The target is a cysteine proteinase inhibitor from flowering plants (Mesangiospermae), possibly a single domain of it.

Target sequence: MAEANGERPARKLGGVRDAPAGRENDLEAIELARFAIAEHNSKTNAMLEFERLVKVRQQVVAGTMHHFTVEVKEAGGAKKLYEAKVWEKVWENFKQLQSFEPVGDAAAA

Starting antibody Fv, numbered sequentially along each chain: VH: EVKLEESGGGLVQPGGSMKLSCVASGFTLNKVAINWVRQSPEKGLEWVAEIQIYFYGDVTYYAESVKGRFTISSDKSKRSVYLQMNNLRAEDTGIYFCSLMNKSSGYWGQGTLVTVSS VL: QAVVTQESALTTSPGETVTLTCRSSTGAITTSNVANWVQEKPDHLFTGLIGGISNRTPGVPARFSGSLIGDKAALTITGAQTDDEAIYFCALRTEFYWVFGGGTKLTVL

All structures here are computer models, and the effects on binding are predicted from them rather than measured.

## Heavy 55 and 56, light 34 and 93

Tyrosine in place of heavy Phe55, alanine in place of heavy Tyr56, asparagine in place of light Val34 and isoleucine in place of light Arg93 make a far poorer predicted binder than the starting baseline. The variant has no reliable pose. Alanine is a plausible cause, since it removes a CDR-H2 ring that lies against target Ala19, Arg23, Val56 and Gln58 and hydrogen-bonds to His66.

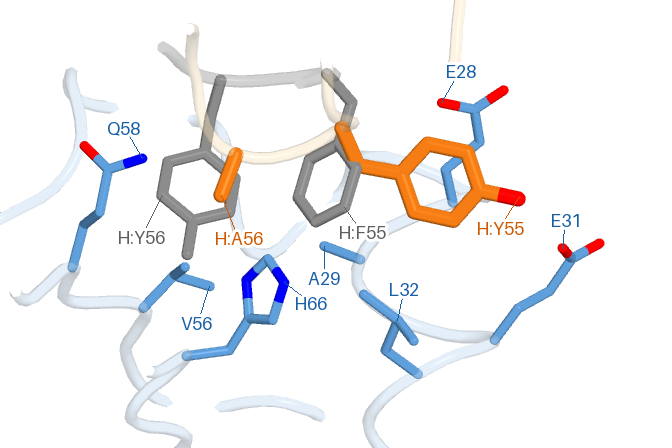
Heavy Tyr55 and Ala56 overlaid on the baseline pose near target Glu28, Ala29, Gln58 and His66, with old side chains gray, new ones orange and target residues blue. Here and below, any dashes link polar atoms that lie close in one sampled model; the description keeps to bonds found in a majority of the models.

## Heavy 103, light 93

With histidine in place of heavy Lys103 and leucine in place of light Arg93, the variant is a much poorer predicted binder. It cannot be placed with confidence. In the baseline, Lys103 in CDR-H3 hydrogen-bonds to the backbone of target Trp91 and Glu92, while Arg93 in CDR-L3 rests against Trp91. Changing both may unsettle this patch.

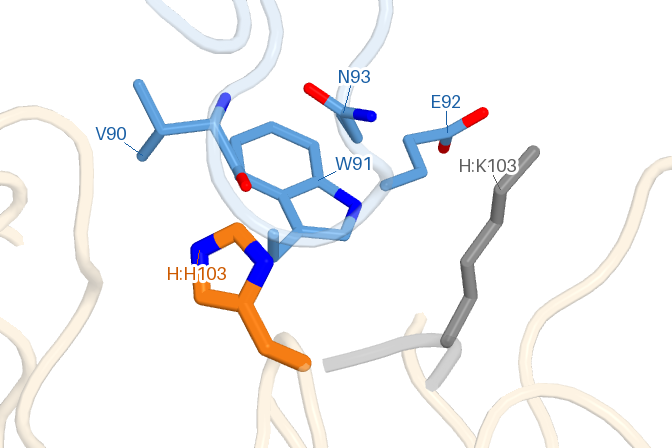
Heavy His103 overlaid on the baseline pose beside target Trp91 and Glu92.

## Heavy 54, light 96

Glutamate in place of heavy Tyr54 and arginine in place of light Phe96 yield a far poorer predicted binder. No dependable pose emerges. Charges replace rings that touched target Thr64, His66 and Val90 (Tyr54) and Arg11 and Ala62 (Phe96), and either exchange could be responsible.

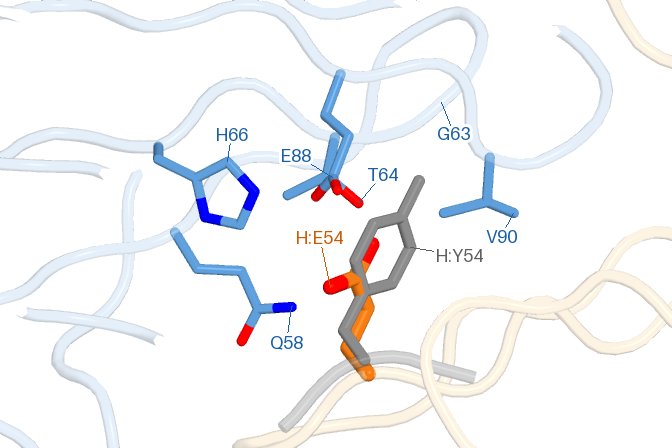
Heavy Glu54 in place of tyrosine, with target Thr64, His66, Glu88 and Val90.

## Heavy 31 and 55

Arginine in place of heavy Lys31 and tryptophan in place of heavy Phe55 give a better predicted binder, the new baseline. Where lysine only grazed the target, Arg31 in CDR-H1 forms salt bridges with target Glu31 and Glu88 and touches Leu32, despite the like charge of Lys95 nearby.

Trp55 keeps phenylalanine's contacts with target Glu28 and Ala29 and extends to Arg23, Asp26, Leu32, His66 and Phe68, spanning helix and sheet. Heavy Ser104 also gains a hydrogen bond to target Asn93. Both substitutions look useful, but their contributions cannot be separated.

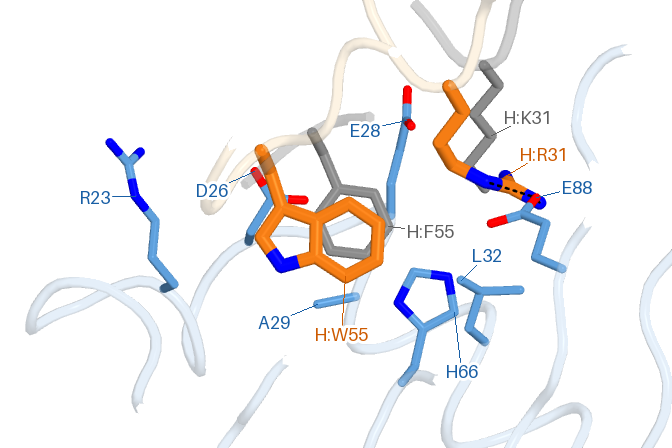
Heavy Trp55 and Arg31 with target Arg23, Glu28, Leu32, His66 and Glu88.

## Heavy 30

Serine in place of heavy Asn30 makes a better predicted binder and is carried forward. It keeps the hydrogen bond to target Glu28 while shedding asparagine's additional packing there. A smaller donor may fit more easily, though the contacts do not clearly explain the gain.

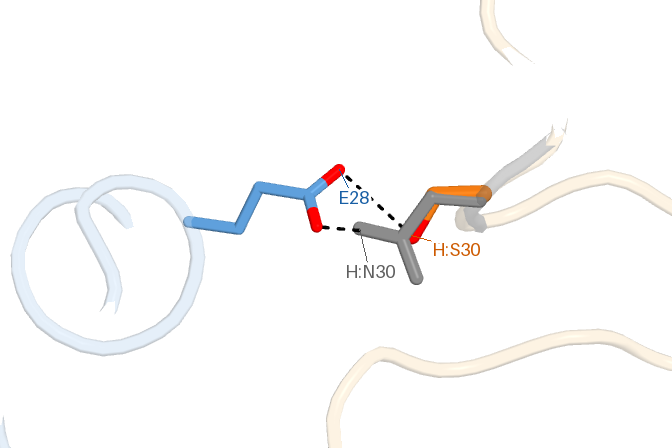
Heavy Ser30 in place of asparagine, beside target Glu28.

## Heavy 57 and 58

The variant with leucine in place of heavy Gly57 and proline in place of heavy Asp58 is a far poorer predicted binder. Its position on the target is uncertain. The backbone of Gly57 hydrogen-bonded to target Gln58, whereas Asp58 had no consistent contact. Both substitutions restrict the backbone, which may reshape CDR-H2 in this sequence context.

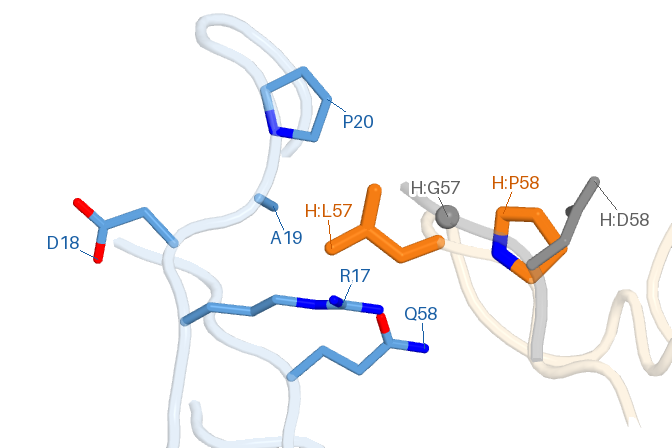
Heavy Leu57 and Pro58 overlaid on the baseline pose near target Arg17, Ala19 and Gln58.

## Heavy 54 and 59

Proline in place of heavy Tyr54, with phenylalanine in place of heavy Val59, produces a much poorer predicted binder. There is no trustworthy pose. Proline removes the ring lying on target Thr64, His66 and Val90, and phenylalanine may be too bulky where valine met target Val60.

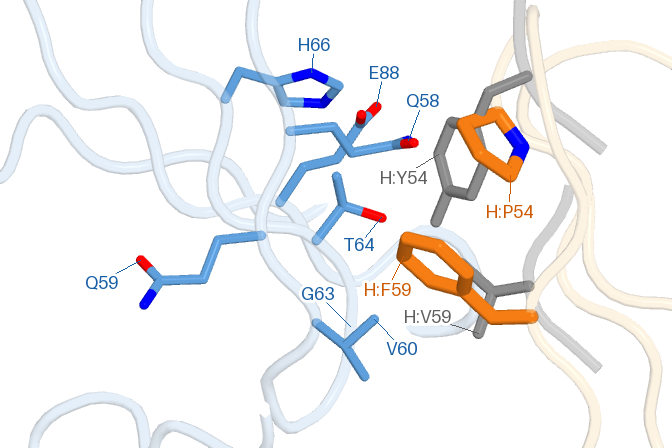
Heavy Pro54 and Phe59 with target Val60, Thr64 and His66.

## Heavy 33 and 52

Phenylalanine in place of heavy Ala33 and serine in place of heavy Gln52 result in a far poorer predicted binder. The model finds no convincing placement. Ala33 only brushed target Val90, while Gln52 lay against Val90 and Trp91. Crowding by the ring and lost reach at the serine are both possible causes.

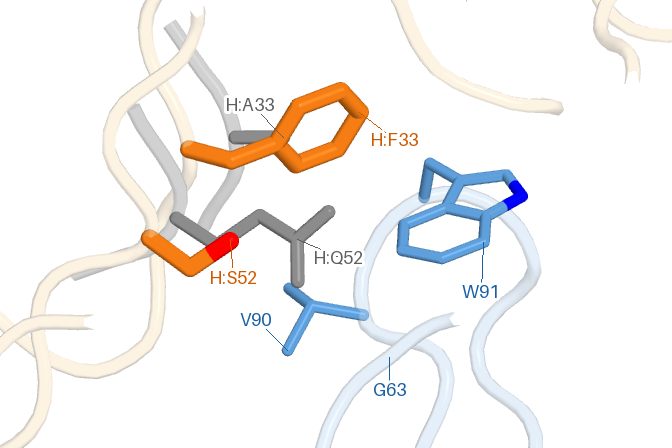
Heavy Phe33 and Ser52 near target Val90 and Trp91.

## Heavy 54

On its own, glutamate in place of heavy Tyr54 makes a far poorer predicted binder. The pose is again unreliable, so this substitution needs no help from light Arg96 to do harm. The site over target Thr64, His66 and Val90 probably prefers a ring, and nearby Glu88 may repel an acid.

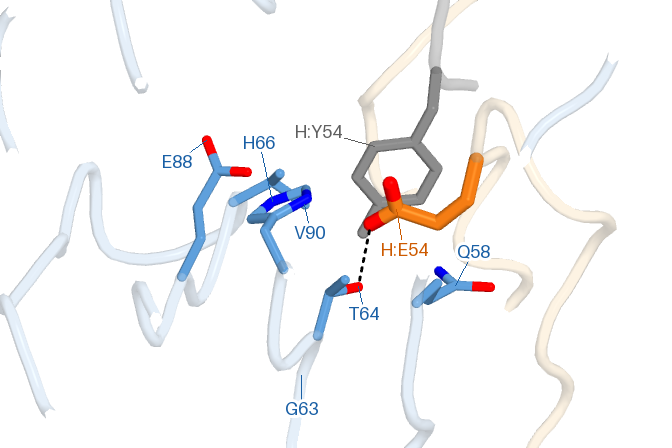
Heavy Glu54 with target Thr64, His66, Glu88 and Val90.

## Heavy 55 and 102

With asparagine in place of heavy Trp55 and tryptophan in place of heavy Asn102, the design is a much poorer predicted binder. Asn55 makes backbone hydrogen bonds to target Arg23 and Glu28 but gives up most of the indole's packing. Trp102, although larger, only skims target Val90 and Trp91, where asparagine sat against Trp91. Heavy Gln52 also leaves Trp91. New hydrogen bonds elsewhere apparently cannot offset these losses.

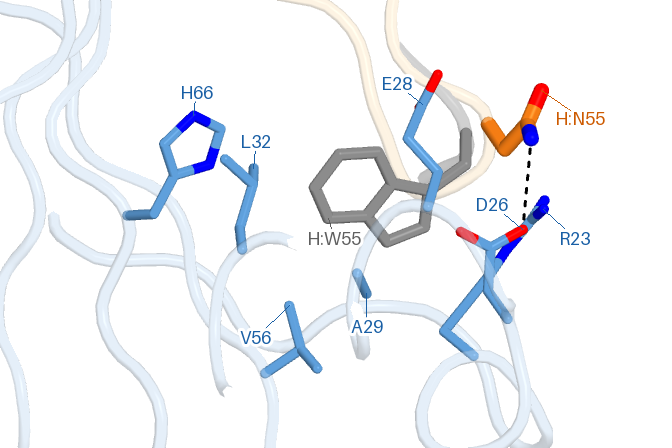
Heavy Asn55 in place of tryptophan, with target Arg23, Glu28, Leu32 and His66.

## Heavy 57, 58, 59 and 104

This heavy-chain variant has leucine in place of Gly57, proline in place of Asp58, isoleucine in place of Val59 and asparagine in place of Ser104. It is a better predicted binder and becomes the baseline.

The new side chains add little directly. Ile59 keeps the contact with target Val60, Pro58 has no steady partner, and hydrogen bonds to target Gln58 and Asn93 give way to glancing contacts from Leu57 and Asn104. The gain may come from their neighbours: heavy Trp55 reaches target Val56, and heavy Tyr56 touches target Arg57 and hydrogen-bonds to its backbone. Leu57 and Pro58 fared badly as a pair, so their effect seems to depend on Ile59, Asn104 or both.

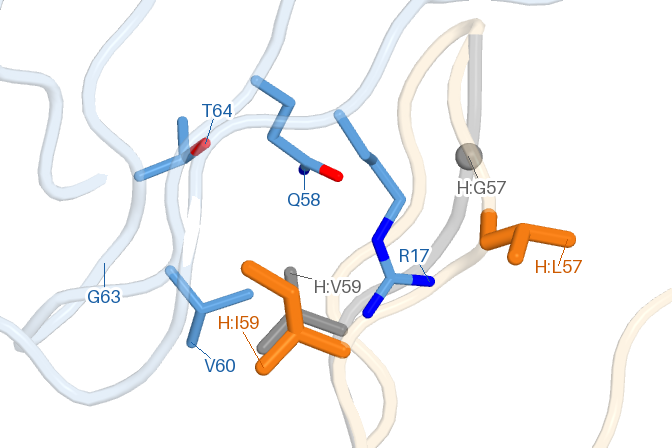
Heavy Ile59 and Leu57 with target Arg17, Gln58 and Val60.

## Heavy 32, 56 and 59, light 96

Serine in place of heavy Val32, tryptophan in place of heavy Tyr56, tryptophan in place of heavy Ile59 and leucine in place of light Phe96 make a far poorer predicted binder. Trp56 shifts to target Pro20 and Arg23, abandoning tyrosine's hydrogen bonds to Arg57 and His66. Leu96 loses target Arg11 and only grazes Leu13 and Ala62, and heavy Arg31 loses its salt bridge to target Glu31. Ser32 stays marginal, and the added contacts of Trp59 with target Arg17 and Thr64 apparently fail to compensate.

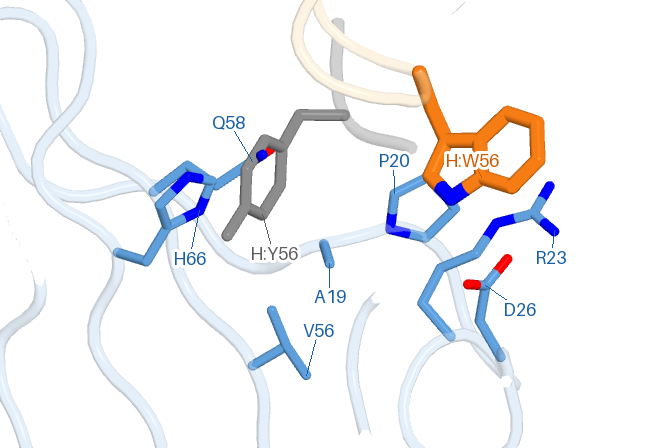
Heavy Trp56 in place of tyrosine, with target Pro20, Arg23, Gln58 and His66.

## Heavy 102, light 93

A much poorer predicted binder results from isoleucine in place of heavy Asn102 and valine in place of light Arg93. No pose is well supported. Both original residues touch target Trp91, and branched aliphatic side chains may suit its ring less well than a flat amide and guanidinium.

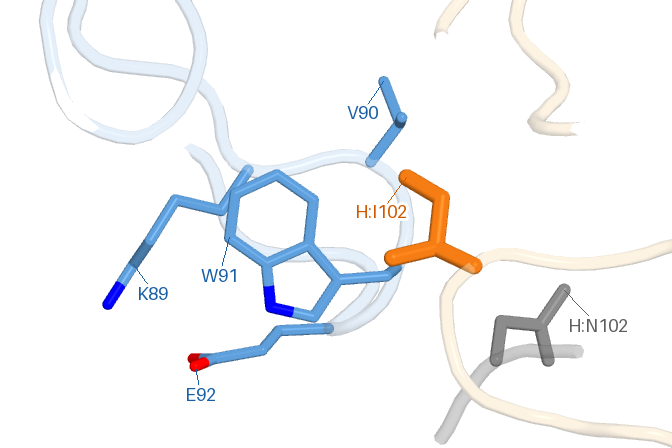
Heavy Ile102 overlaid on the baseline pose near target Val90, Trp91 and Glu92.

## Heavy 56, light 34

Proline in place of heavy Tyr56 and isoleucine in place of light Val34 give a far poorer predicted binder. Ile34 touches target Glu92 as valine did, making proline the likelier cause. Pro56 meets target Ala19, Pro20 and Gln58 but loses tyrosine's hydrogen bonds, and heavy Tyr54 and Trp55 both lose contact with target His66.

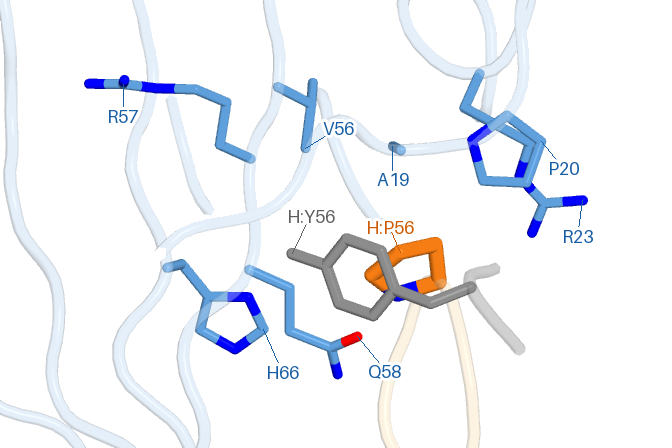
Heavy Pro56 with target Ala19, Pro20, Gln58 and His66.

## Light 93 and 96

With tyrosine in place of light Arg93 and methionine in place of light Phe96, the variant is a poorer predicted binder. Tyr93 preserves the contact with target Trp91. Met96 keeps Ala62 and reaches Trp91 but loses target Arg11 and Leu13, which may account for the decline.

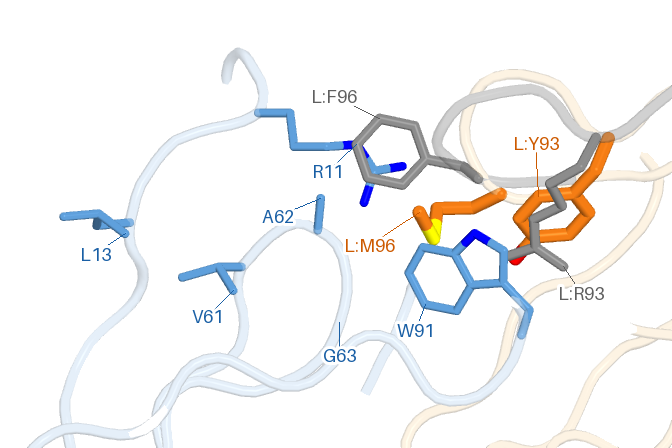
Light Met96 and Tyr93 with target Arg11, Leu13, Ala62 and Trp91.

## The resulting design

The best design carries heavy Ser30, Arg31, Trp55, Leu57, Pro58, Ile59 and Asn104, with the light chain unchanged. It is a far better predicted binder than the start, and its modelled interface is moderately confident.

Final sequence: VH: EVKLEESGGGLVQPGGSMKLSCVASGFTLSRVAINWVRQSPEKGLEWVAEIQIYWYLPITYYAESVKGRFTISSDKSKRSVYLQMNNLRAEDTGIYFCSLMNKNSGYWGQGTLVTVSS VL: QAVVTQESALTTSPGETVTLTCRSSTGAITTSNVANWVQEKPDHLFTGLIGGISNRTPGVPARFSGSLIGDKAALTITGAQTDDEAIYFCALRTEFYWVFGGGTKLTVL

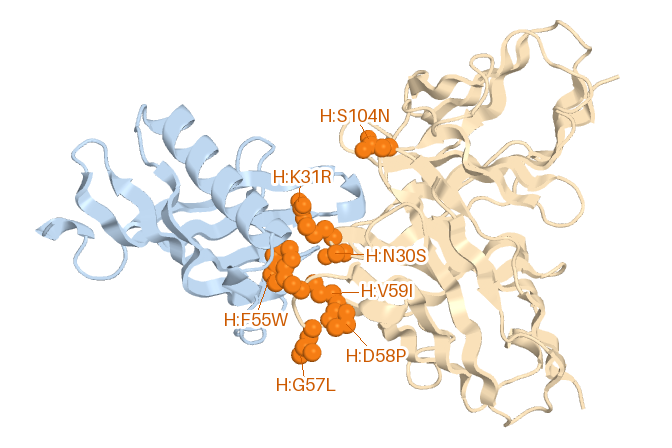
The final complex, with the target pale blue, the binder pale orange and side chains that differ from the start as orange spheres.

## What the target wants

The predictions favor an aromatic core in CDR-H2: heavy Tyr54 over target Thr64, His66 and Val90, heavy Trp55 spanning helix and sheet, and heavy Tyr56 hydrogen-bonding to His66 and the Arg57 backbone. In CDR-H1, they favor a small donor at heavy 30 for target Glu28 and arginine at heavy 31 for Glu31 and Glu88. Heavy 59 does best with a modest aliphatic side chain against target Val60.

Around target Trp91 and Glu92, they favor keeping heavy Gln52, Asn102 and Lys103 and light Arg93, along with light Phe96 against target Arg11, Leu13 and Ala62. These residues were only changed alongside others, so their individual importance is uncertain.

The clearest thing to avoid is glutamate at heavy 54. The predictions also disfavor variants that remove the CDR-H2 rings, enlarge heavy 56 or put aliphatic side chains at light 93, and they support heavy Leu57 and Pro58 only in the company of Ile59 and Asn104.